Side-chain swaps in a minibinder against a RES domain-containing protein

The target is a RES domain-containing protein. Its binding site combines hydrophobic and proline-rich patches with many arginines, spread over loops, helices and strands.

Target sequence: MTSRERAALGPPPASLAGFPAYLVDEQADLFRAHRSDRGPWWFGNDGSGRFDLPAPRGTCYVALDPLSALRERLGPVLGGSQAVPESLLETSVMSRLRLVASRELADVQDTRAADFGVTRELESMVPYAVPQAWARAFDEAGSGGVRYGPRFTTGDHSAVALFDAAGAPDWPTDPDPVPAARVPGAPVSLPTPRRADLTVVRPPRTRTTSTSGR

Starting binder, 66 residues: GGYKRTEIDTTLEDTLENLSDDAYVLLVFDSPEEEKYFIEDADGTQYLLIYDKNTGKLFKQDLDPQ

Here is the predicted structure of the unmutated complex.
Amino acid sequence: MTSRERAALGPPPASLAGFPAYLVDEQADLFRAHRSDRGPWWFGNDGSGRFDLPAPRGTCYVALDPLSALRERLGPVLGGSQAVPESLLETSVMSRLRLVASRELADVQDTRAADFGVTRELESMVPYAVPQAWARAFDEAGSGGVRYGPRFTTGDHSAVALFDAAGAPDWPTDPDPVPAARVPGAPVSLPTPRRADLTVVRPPRTRTTSTSGR
Amino acid sequence: GGYKRTEIDTTLEDTLENLSDDAYVLLVFDSPEEEKYFIEDADGTQYLLIYDKNTGKLFKQDLDPQ
Repeated sequence: MTSRERAALGPPPASLAGFPAYLVDEQADLFRAHRSDRGPWWFGNDGSGRFDLPAPRGTCYVALDPLSALRERLGPVLGGSQAVPESLLETSVMSRLRLVASRELADVQDTRAADFGVTRELESMVPYAVPQAWARAFDEAGSGGVRYGPRFTTGDHSAVALFDAAGAPDWPTDPDPVPAARVPGAPVSLPTPRRADLTVVRPPRTRTTSTSGR
Repeated sequence: GGYKRTEIDTTLEDTLENLSDDAYVLLVFDSPEEEKYFIEDADGTQYLLIYDKNTGKLFKQDLDPQ
């Protein structure tokens, strides 16, 4: 139950028969922002992702456009400012990827998804326990993944969660990934200071520095 | 990106003091409820430290789960 006792997104229904599908074929470009020193394909299952499946299955997060993919990677550091740590961008690249075989995804962005109880909370809410229950139901129903609205990109954009066996498959990769900072629409960056150069010490209690005495 | 926070049983101050001098640290979010610090440790591992101002608890959120 959420804190306001408002109507919140519930668990998936018993049957997903007839849930709207979205086709991703071998010609579709998929985009993933990832560390430059790692491969682009990773199907994780540690519960850190919105649609993570449990072991031995996994989920790989991509997007249908580069800016959406980038902002999904940067999302945890956005929100306060619209600038990001320089080292996060410098260690990130954008890969353009394609599937070797087509997949049908559960299409959460289709208006007919609402007939199954989907709300926009499926693609935006935290924590992820309910979205992950939906992911399991989609996978059990035979969907190859989920097409959904990316949380950190406004407008008409799509993110994709692909379902497969956990790990890093040996699938075709991008031979020439683009540096993340060169993705059109990439946020500005801030220098990331070294620990040795910091003078900021936070007391263990919450107070404002404008209150110099009590 | 991920959203999984693992509680750390130390203070924010001690955690920051125990970082290598060569680690990178940047406050990226500050609200009445929490602070978030981007950390890149000396070995290149990137994560967030998240300080909950209401409870005084500290959490780590891994940015590179693989």

All structures and binding outcomes here are computational predictions, not experimental measurements. Each variant is built on and compared with the baseline, the best design so far. Residues belong to the binder unless marked as the target's.

Q: What does p.Glu13Trp/p.Leu48Phe/p.Lys53Ser do? Helix residue Glu13 rests against target Arg202, strand residue Leu48 against target Pro76 and Val77, and Lys53 lies near Arg202's like charge.

A: The variant ranks far worse and is dropped. The model cannot place it reliably, so contacts offer no explanation, though the added aromatic bulk may fit poorly.

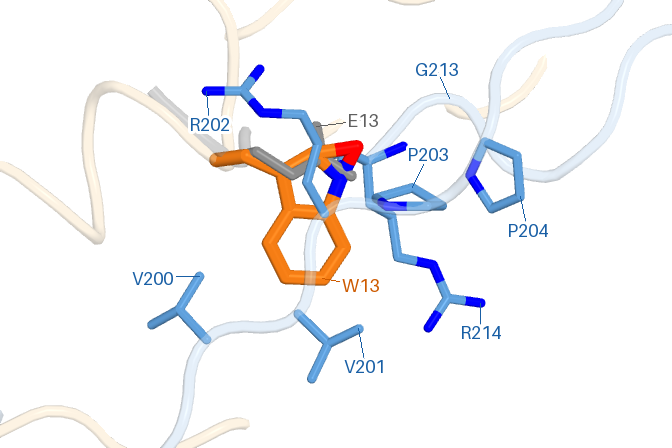
p.Glu13Trp near target Arg202, Pro203 and Pro204, with the old side chain gray, the new one orange and target residues blue. In every panel, a dashed line is a polar contact in that particular model; some don't hold up in repeat predictions, and the text doesn't count them.

Q: How does p.Ala23Thr/p.Asn54Lys fare? Both sit in loops: Ala23 hydrogen-bonds backbone to backbone with target Arg195, while Asn54 has no lasting partner.

A: The predicted effect is neutral, and the baseline stays. Thr23 keeps the bond, which needs no particular side chain, and Lys54 remains unengaged.

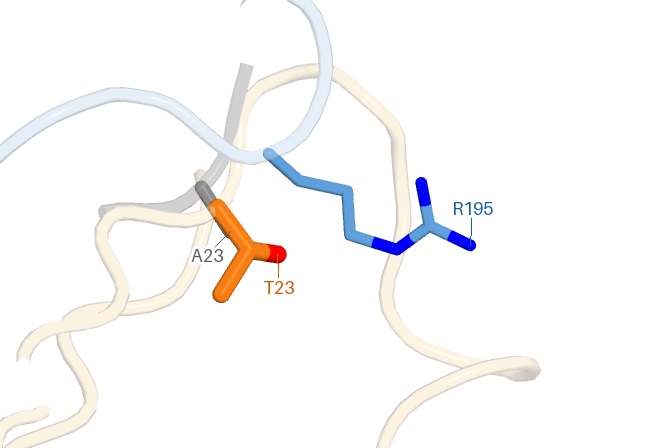
p.Ala23Thr beside target Arg195.

Q: What about p.Glu17Gln/p.Ser20Asp? Glu17's backbone bonds to target Arg195, which Ser20 only grazes.

A: It ranks about the same and is not kept. Both contacts persist, and Tyr51 settles against target Arg205. Moving the negative charge seems to matter little here.

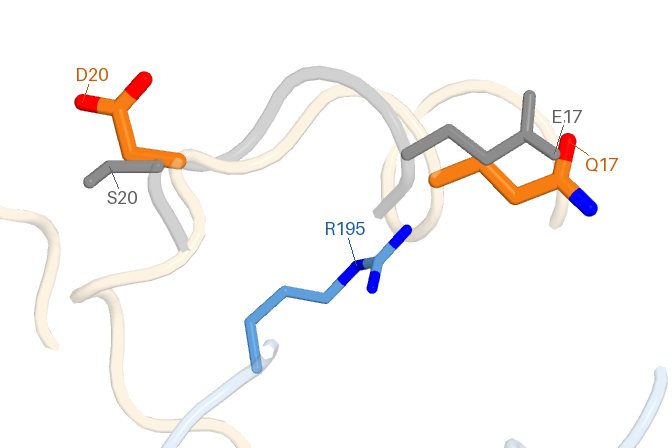
p.Glu17Gln and p.Ser20Asp around target Arg195.

Q: What follows from p.Glu13Arg/p.Lys36Leu/p.Leu63Val? Glu13 meets target Arg202, Lys36 brushes target Pro76, and Leu63 leans on that proline.

A: This is predicted to destabilize the complex and is discarded. Arg13 loses contact, perhaps repelled by Arg202. Leu36 still brushes Pro76, but the shorter Val63 leaves it and only skims target Arg73 and Leu88. Either loss could contribute.

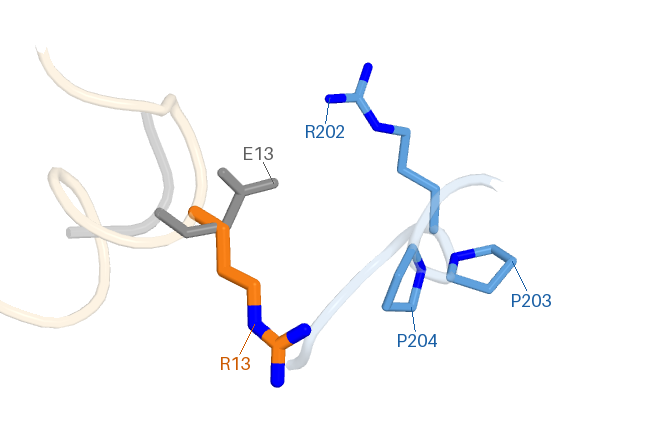
p.Glu13Arg near target Arg202, Pro203 and Pro204.

Q: How does p.Glu13Leu/p.Glu35Lys/p.Lys36Arg compare? Glu13 lies against target Arg202, Glu35 forms a salt bridge with it, and Lys36 grazes target Pro76.

A: The ranking hardly moves, so the baseline stands. Leu13 keeps its contact, and Arg36 bonds to Pro76's backbone. Lys35 loses the bridge, but Asp14 and Glu17 now pair with Arg202, possibly compensating, while Glu17 releases target Arg195.

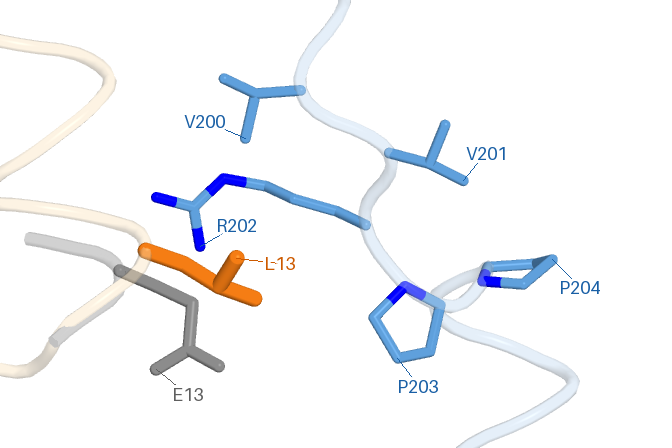
p.Glu13Leu beside target residues Val200 to Pro204.

Q: What happens with p.Leu12Trp/p.Phe38Tyr/p.Gln66Ile? Leu12 has no regular partner, strand residue Phe38 nestles among target Pro85, Leu88 and Thr192, and Gln66 touches target Trp42.

A: The predicted effect is negative, and the swaps are set aside. Yet Trp12 bonds to target Arg202's backbone and meets target Pro203 and Pro204, Tyr38 adds a hydrogen bond to target Ser87, and Ile66 retains Trp42. Glu17 loses its bond to target Arg195, so the gains may come at a price elsewhere.

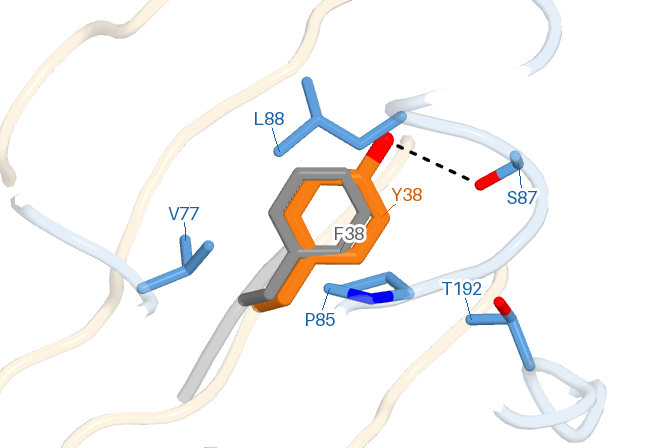
p.Phe38Tyr among target Val77, Pro85, Ser87, Leu88 and Thr192.

Q: And p.Tyr24Lys/p.Val25Ile, in the first strand? Tyr24 lies along target Thr192 and Arg194. Val25 pairs its backbone with target Pro193 and contacts target Arg195 and Leu198.

A: Together they are predicted to stabilize the complex, and this becomes the baseline. Lys24 adds contact with Pro193, while Ile25 keeps valine's partners. Isoleucine may fill the space better while still suiting a strand, but neither swap is tested alone.

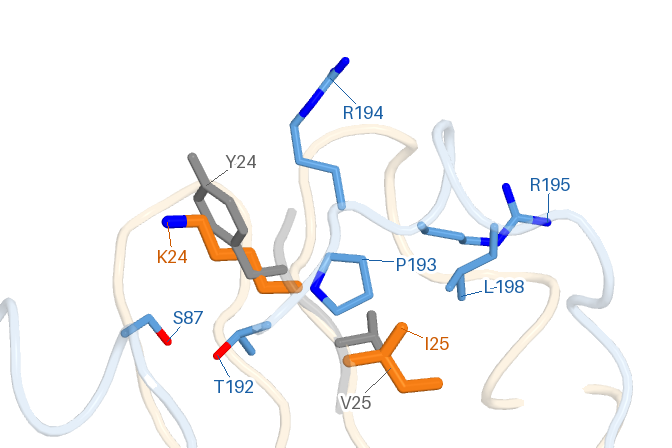
p.Tyr24Lys and p.Val25Ile along target Thr192 to Arg195 and Leu198.

Q: What does p.Ala23Thr/p.Pro32Asp/p.Thr45Ser bring? Ala23 has its backbone bond to target Arg195, Pro32 is unengaged, and Thr45 skims target Arg35.

A: No clear change is predicted, and the baseline holds. Contacts stay as they were, suggesting that these side chains contribute little.

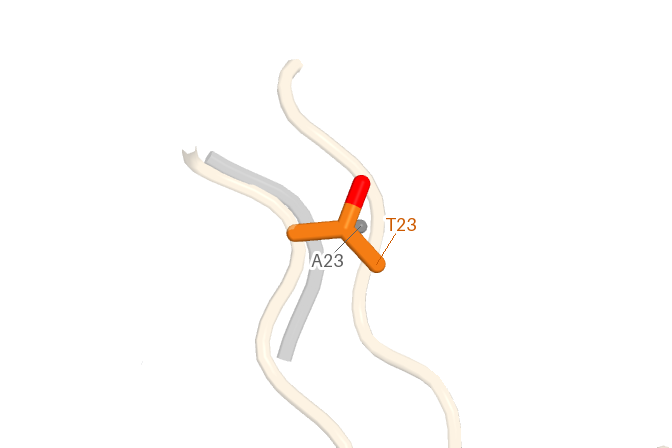
Close-up of p.Ala23Thr, with no target residue near enough to be drawn.

Q: How does p.Asn54Lys/p.Gln66Tyr rank? Asn54 lacks a stable contact, and the terminal Gln66 rests on target Trp42.

A: It ranks level with the baseline and is not adopted. Lys54 stays free, Tyr66 reaches target Arg38 as well as Trp42, and Asp21 gains a backbone bond with target Arg195. These additions are apparently not enough.

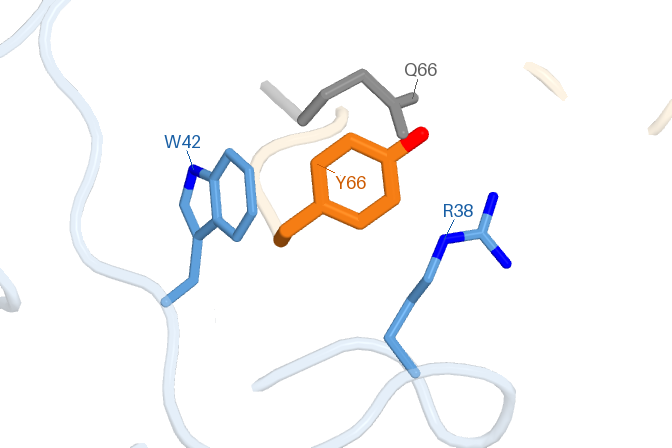
p.Gln66Tyr by target Arg38 and Trp42, with the old binder overlaid on the new pose.

Q: What comes of p.Gly1Met/p.Asp52Asn/p.Gln66Tyr? Gly1 lightly touches target Ser48, Glu72, Pro76 and Tyr128, Asp52 has no steady partner, and Gln66 meets target Trp42.

A: The predicted effect is positive, and all three swaps carry forward. Met1 lies against target Tyr61, while Asn52 remains unengaged. Tyr66 contacts target Arg38 and Trp42, and its backbone bonds to target Arg32 and Arg35. Asp64 moves its salt bridge from Arg35 to Arg32 and adds a backbone bond to target Arg73. Firmer anchoring of both ends may explain the gain, since Tyr66 brought none in the previous combination.

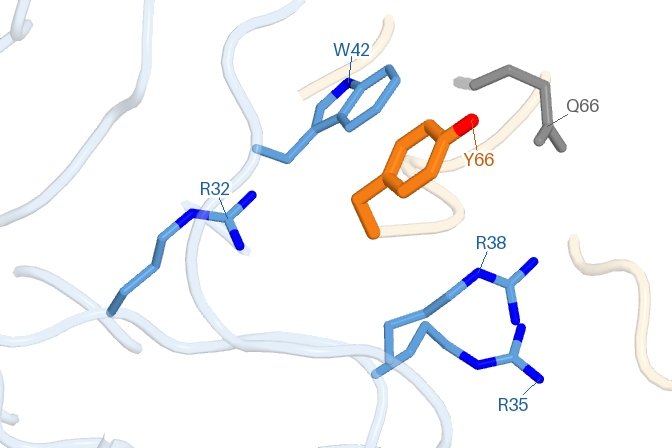
p.Gln66Tyr among target Arg32, Arg35, Arg38 and Trp42, with the old binder overlaid on the new pose.

Q: What about p.Thr15Phe/p.Glu35Ile? In this baseline, neither helix residue Thr15 nor strand residue Glu35 holds onto the target.

A: The variant ranks far worse and is rejected. No dependable binding arrangement emerges, so the cause is unclear. The new hydrophobic side chains might disturb the binder's own fold.

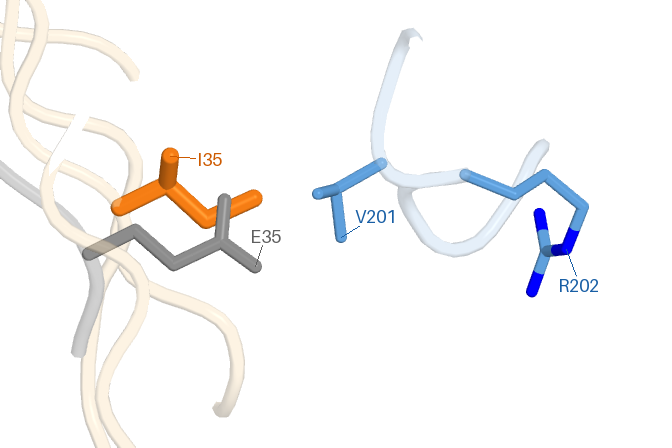
p.Glu35Ile near target Val201 and Arg202.

Q: How does p.Ile25Trp/p.Leu26Val/p.Asn54Leu do? Ile25 bonds to target Pro193's backbone and touches target Arg195, Leu26 contacts target Pro85, and Asn54 grazes target Thr208 and Thr209.

A: It is predicted to destabilize the complex, so the baseline remains. The binder shifts, Trp25 loses the backbone bond, and Asp64 and Tyr66 release target Arg32. Val26 adds target Leu190 and Thr192, while Leu54 finds no partner. Tryptophan may be too bulky to preserve the strand's pairing.

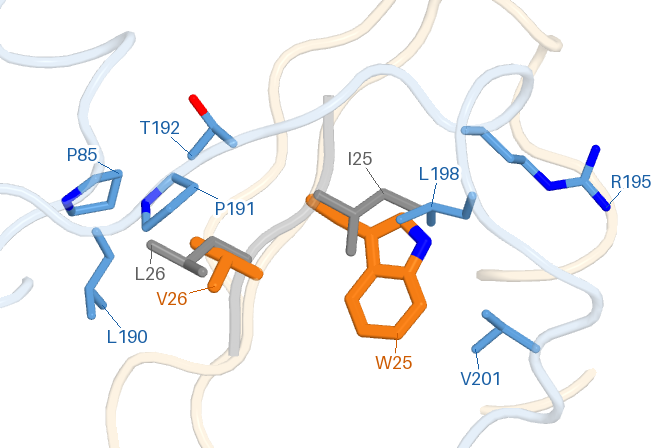
p.Ile25Trp and p.Leu26Val near target Pro85, Leu190, Thr192, Arg195 and Leu198.

Q: What does p.Phe38Leu/p.Leu48Phe do? Phe38 contacts target Pro85, Leu88 and Thr192, and Leu48 sits on target Pro76.

A: The predicted effect is strongly negative, and neither swap is kept. Leu38 retains only Leu88, while Phe48 adds target Val77. The binder moves, and Leu16, Glu17 and Asp21 lose their bonds to target Arg195. Redistributing bulk probably upsets the sheet's fit.

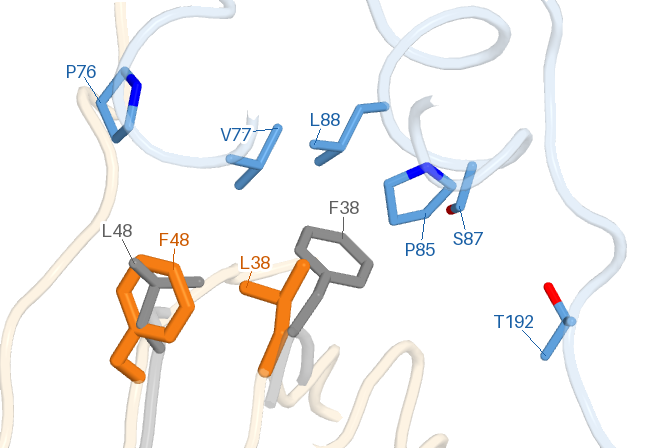
p.Phe38Leu and p.Leu48Phe against target Pro76, Val77, Pro85, Leu88 and Thr192.

Q: And p.Ser20Pro/p.Glu35Ile? Loop residue Ser20 brushes target Arg195, and Glu35 has no lasting contact.

A: This ranks far below the baseline and is dropped, with no trustworthy placement to inspect. Proline could distort the loop, but Ile35 is also suspect, having appeared in an earlier large decline.

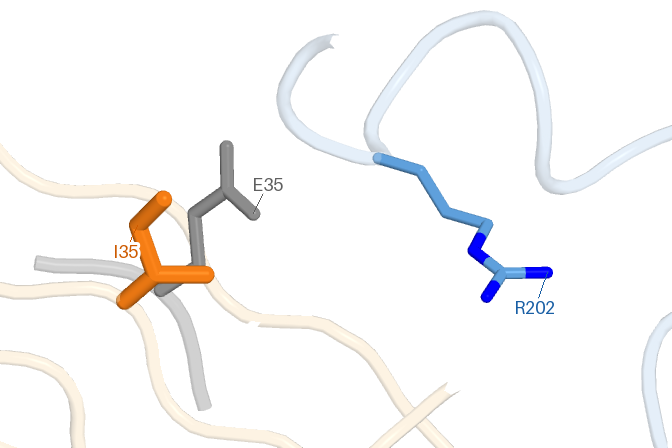
p.Glu35Ile near target Arg202.

Q: What follows from p.Tyr3Lys/p.Lys4Val/p.Leu48Phe? Tyr3 lies against target Val126, Pro127 and Tyr128, Lys4 bonds to target Asp46's backbone, and Leu48 touches target Pro76.

A: Marked destabilization is predicted, and the baseline is retained. Lys3 only skims target Ser48, Val4 loses contact, and Phe48 adds target Val77. The binder shifts, and Asp64 loses its salt bridge with target Arg73. Both a loosened N-terminus and crowding by Phe48 are plausible causes.

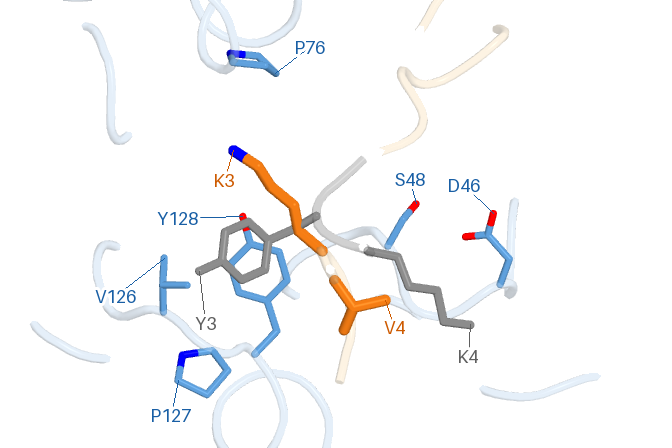
p.Tyr3Lys and p.Lys4Val near target Asp46, Ser48, Val126, Pro127 and Tyr128.

The best design overall carries p.Gly1Met/p.Tyr24Lys/p.Val25Ile/p.Asp52Asn/p.Gln66Tyr. It ranks far better than the start, and its interface is predicted with confidence.

Final sequence: MGYKRTEIDTTLEDTLENLSDDAKILLVFDSPEEEKYFIEDADGTQYLLIYNKNTGKLFKQDLDPY

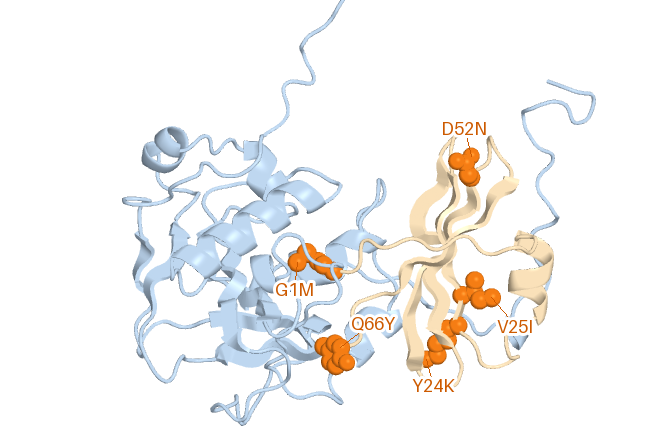
The final complex, with the target pale blue, the binder pale orange and side chains differing from the start as orange spheres.

The predictions favor a binder that grips target Pro193 to Ala196 through the backbone at positions 16, 17, 21, 23 and 25, with Lys24 and a moderately sized, branched Ile25 alongside. They favor Phe38 against target Pro85 and Leu88, and leucines at 48 and 63 against target Pro76. At the ends, they favor hydrophobic Met1, aromatic Tyr3 and hydrogen-bonding Lys4, with acidic Asp64 and aromatic Tyr66 among the target's arginines and Trp42.

Swaps to avoid include phenylalanine at 48 and isoleucine at 35, which appear only in variants ranking far worse, along with tryptophan at 25 and arginine or tryptophan at 13. Each was tried only alongside other swaps, so individual blame is uncertain. Overall, the predictions favor preserving the backbone bonds and hydrophobic fit over simply adding contacts.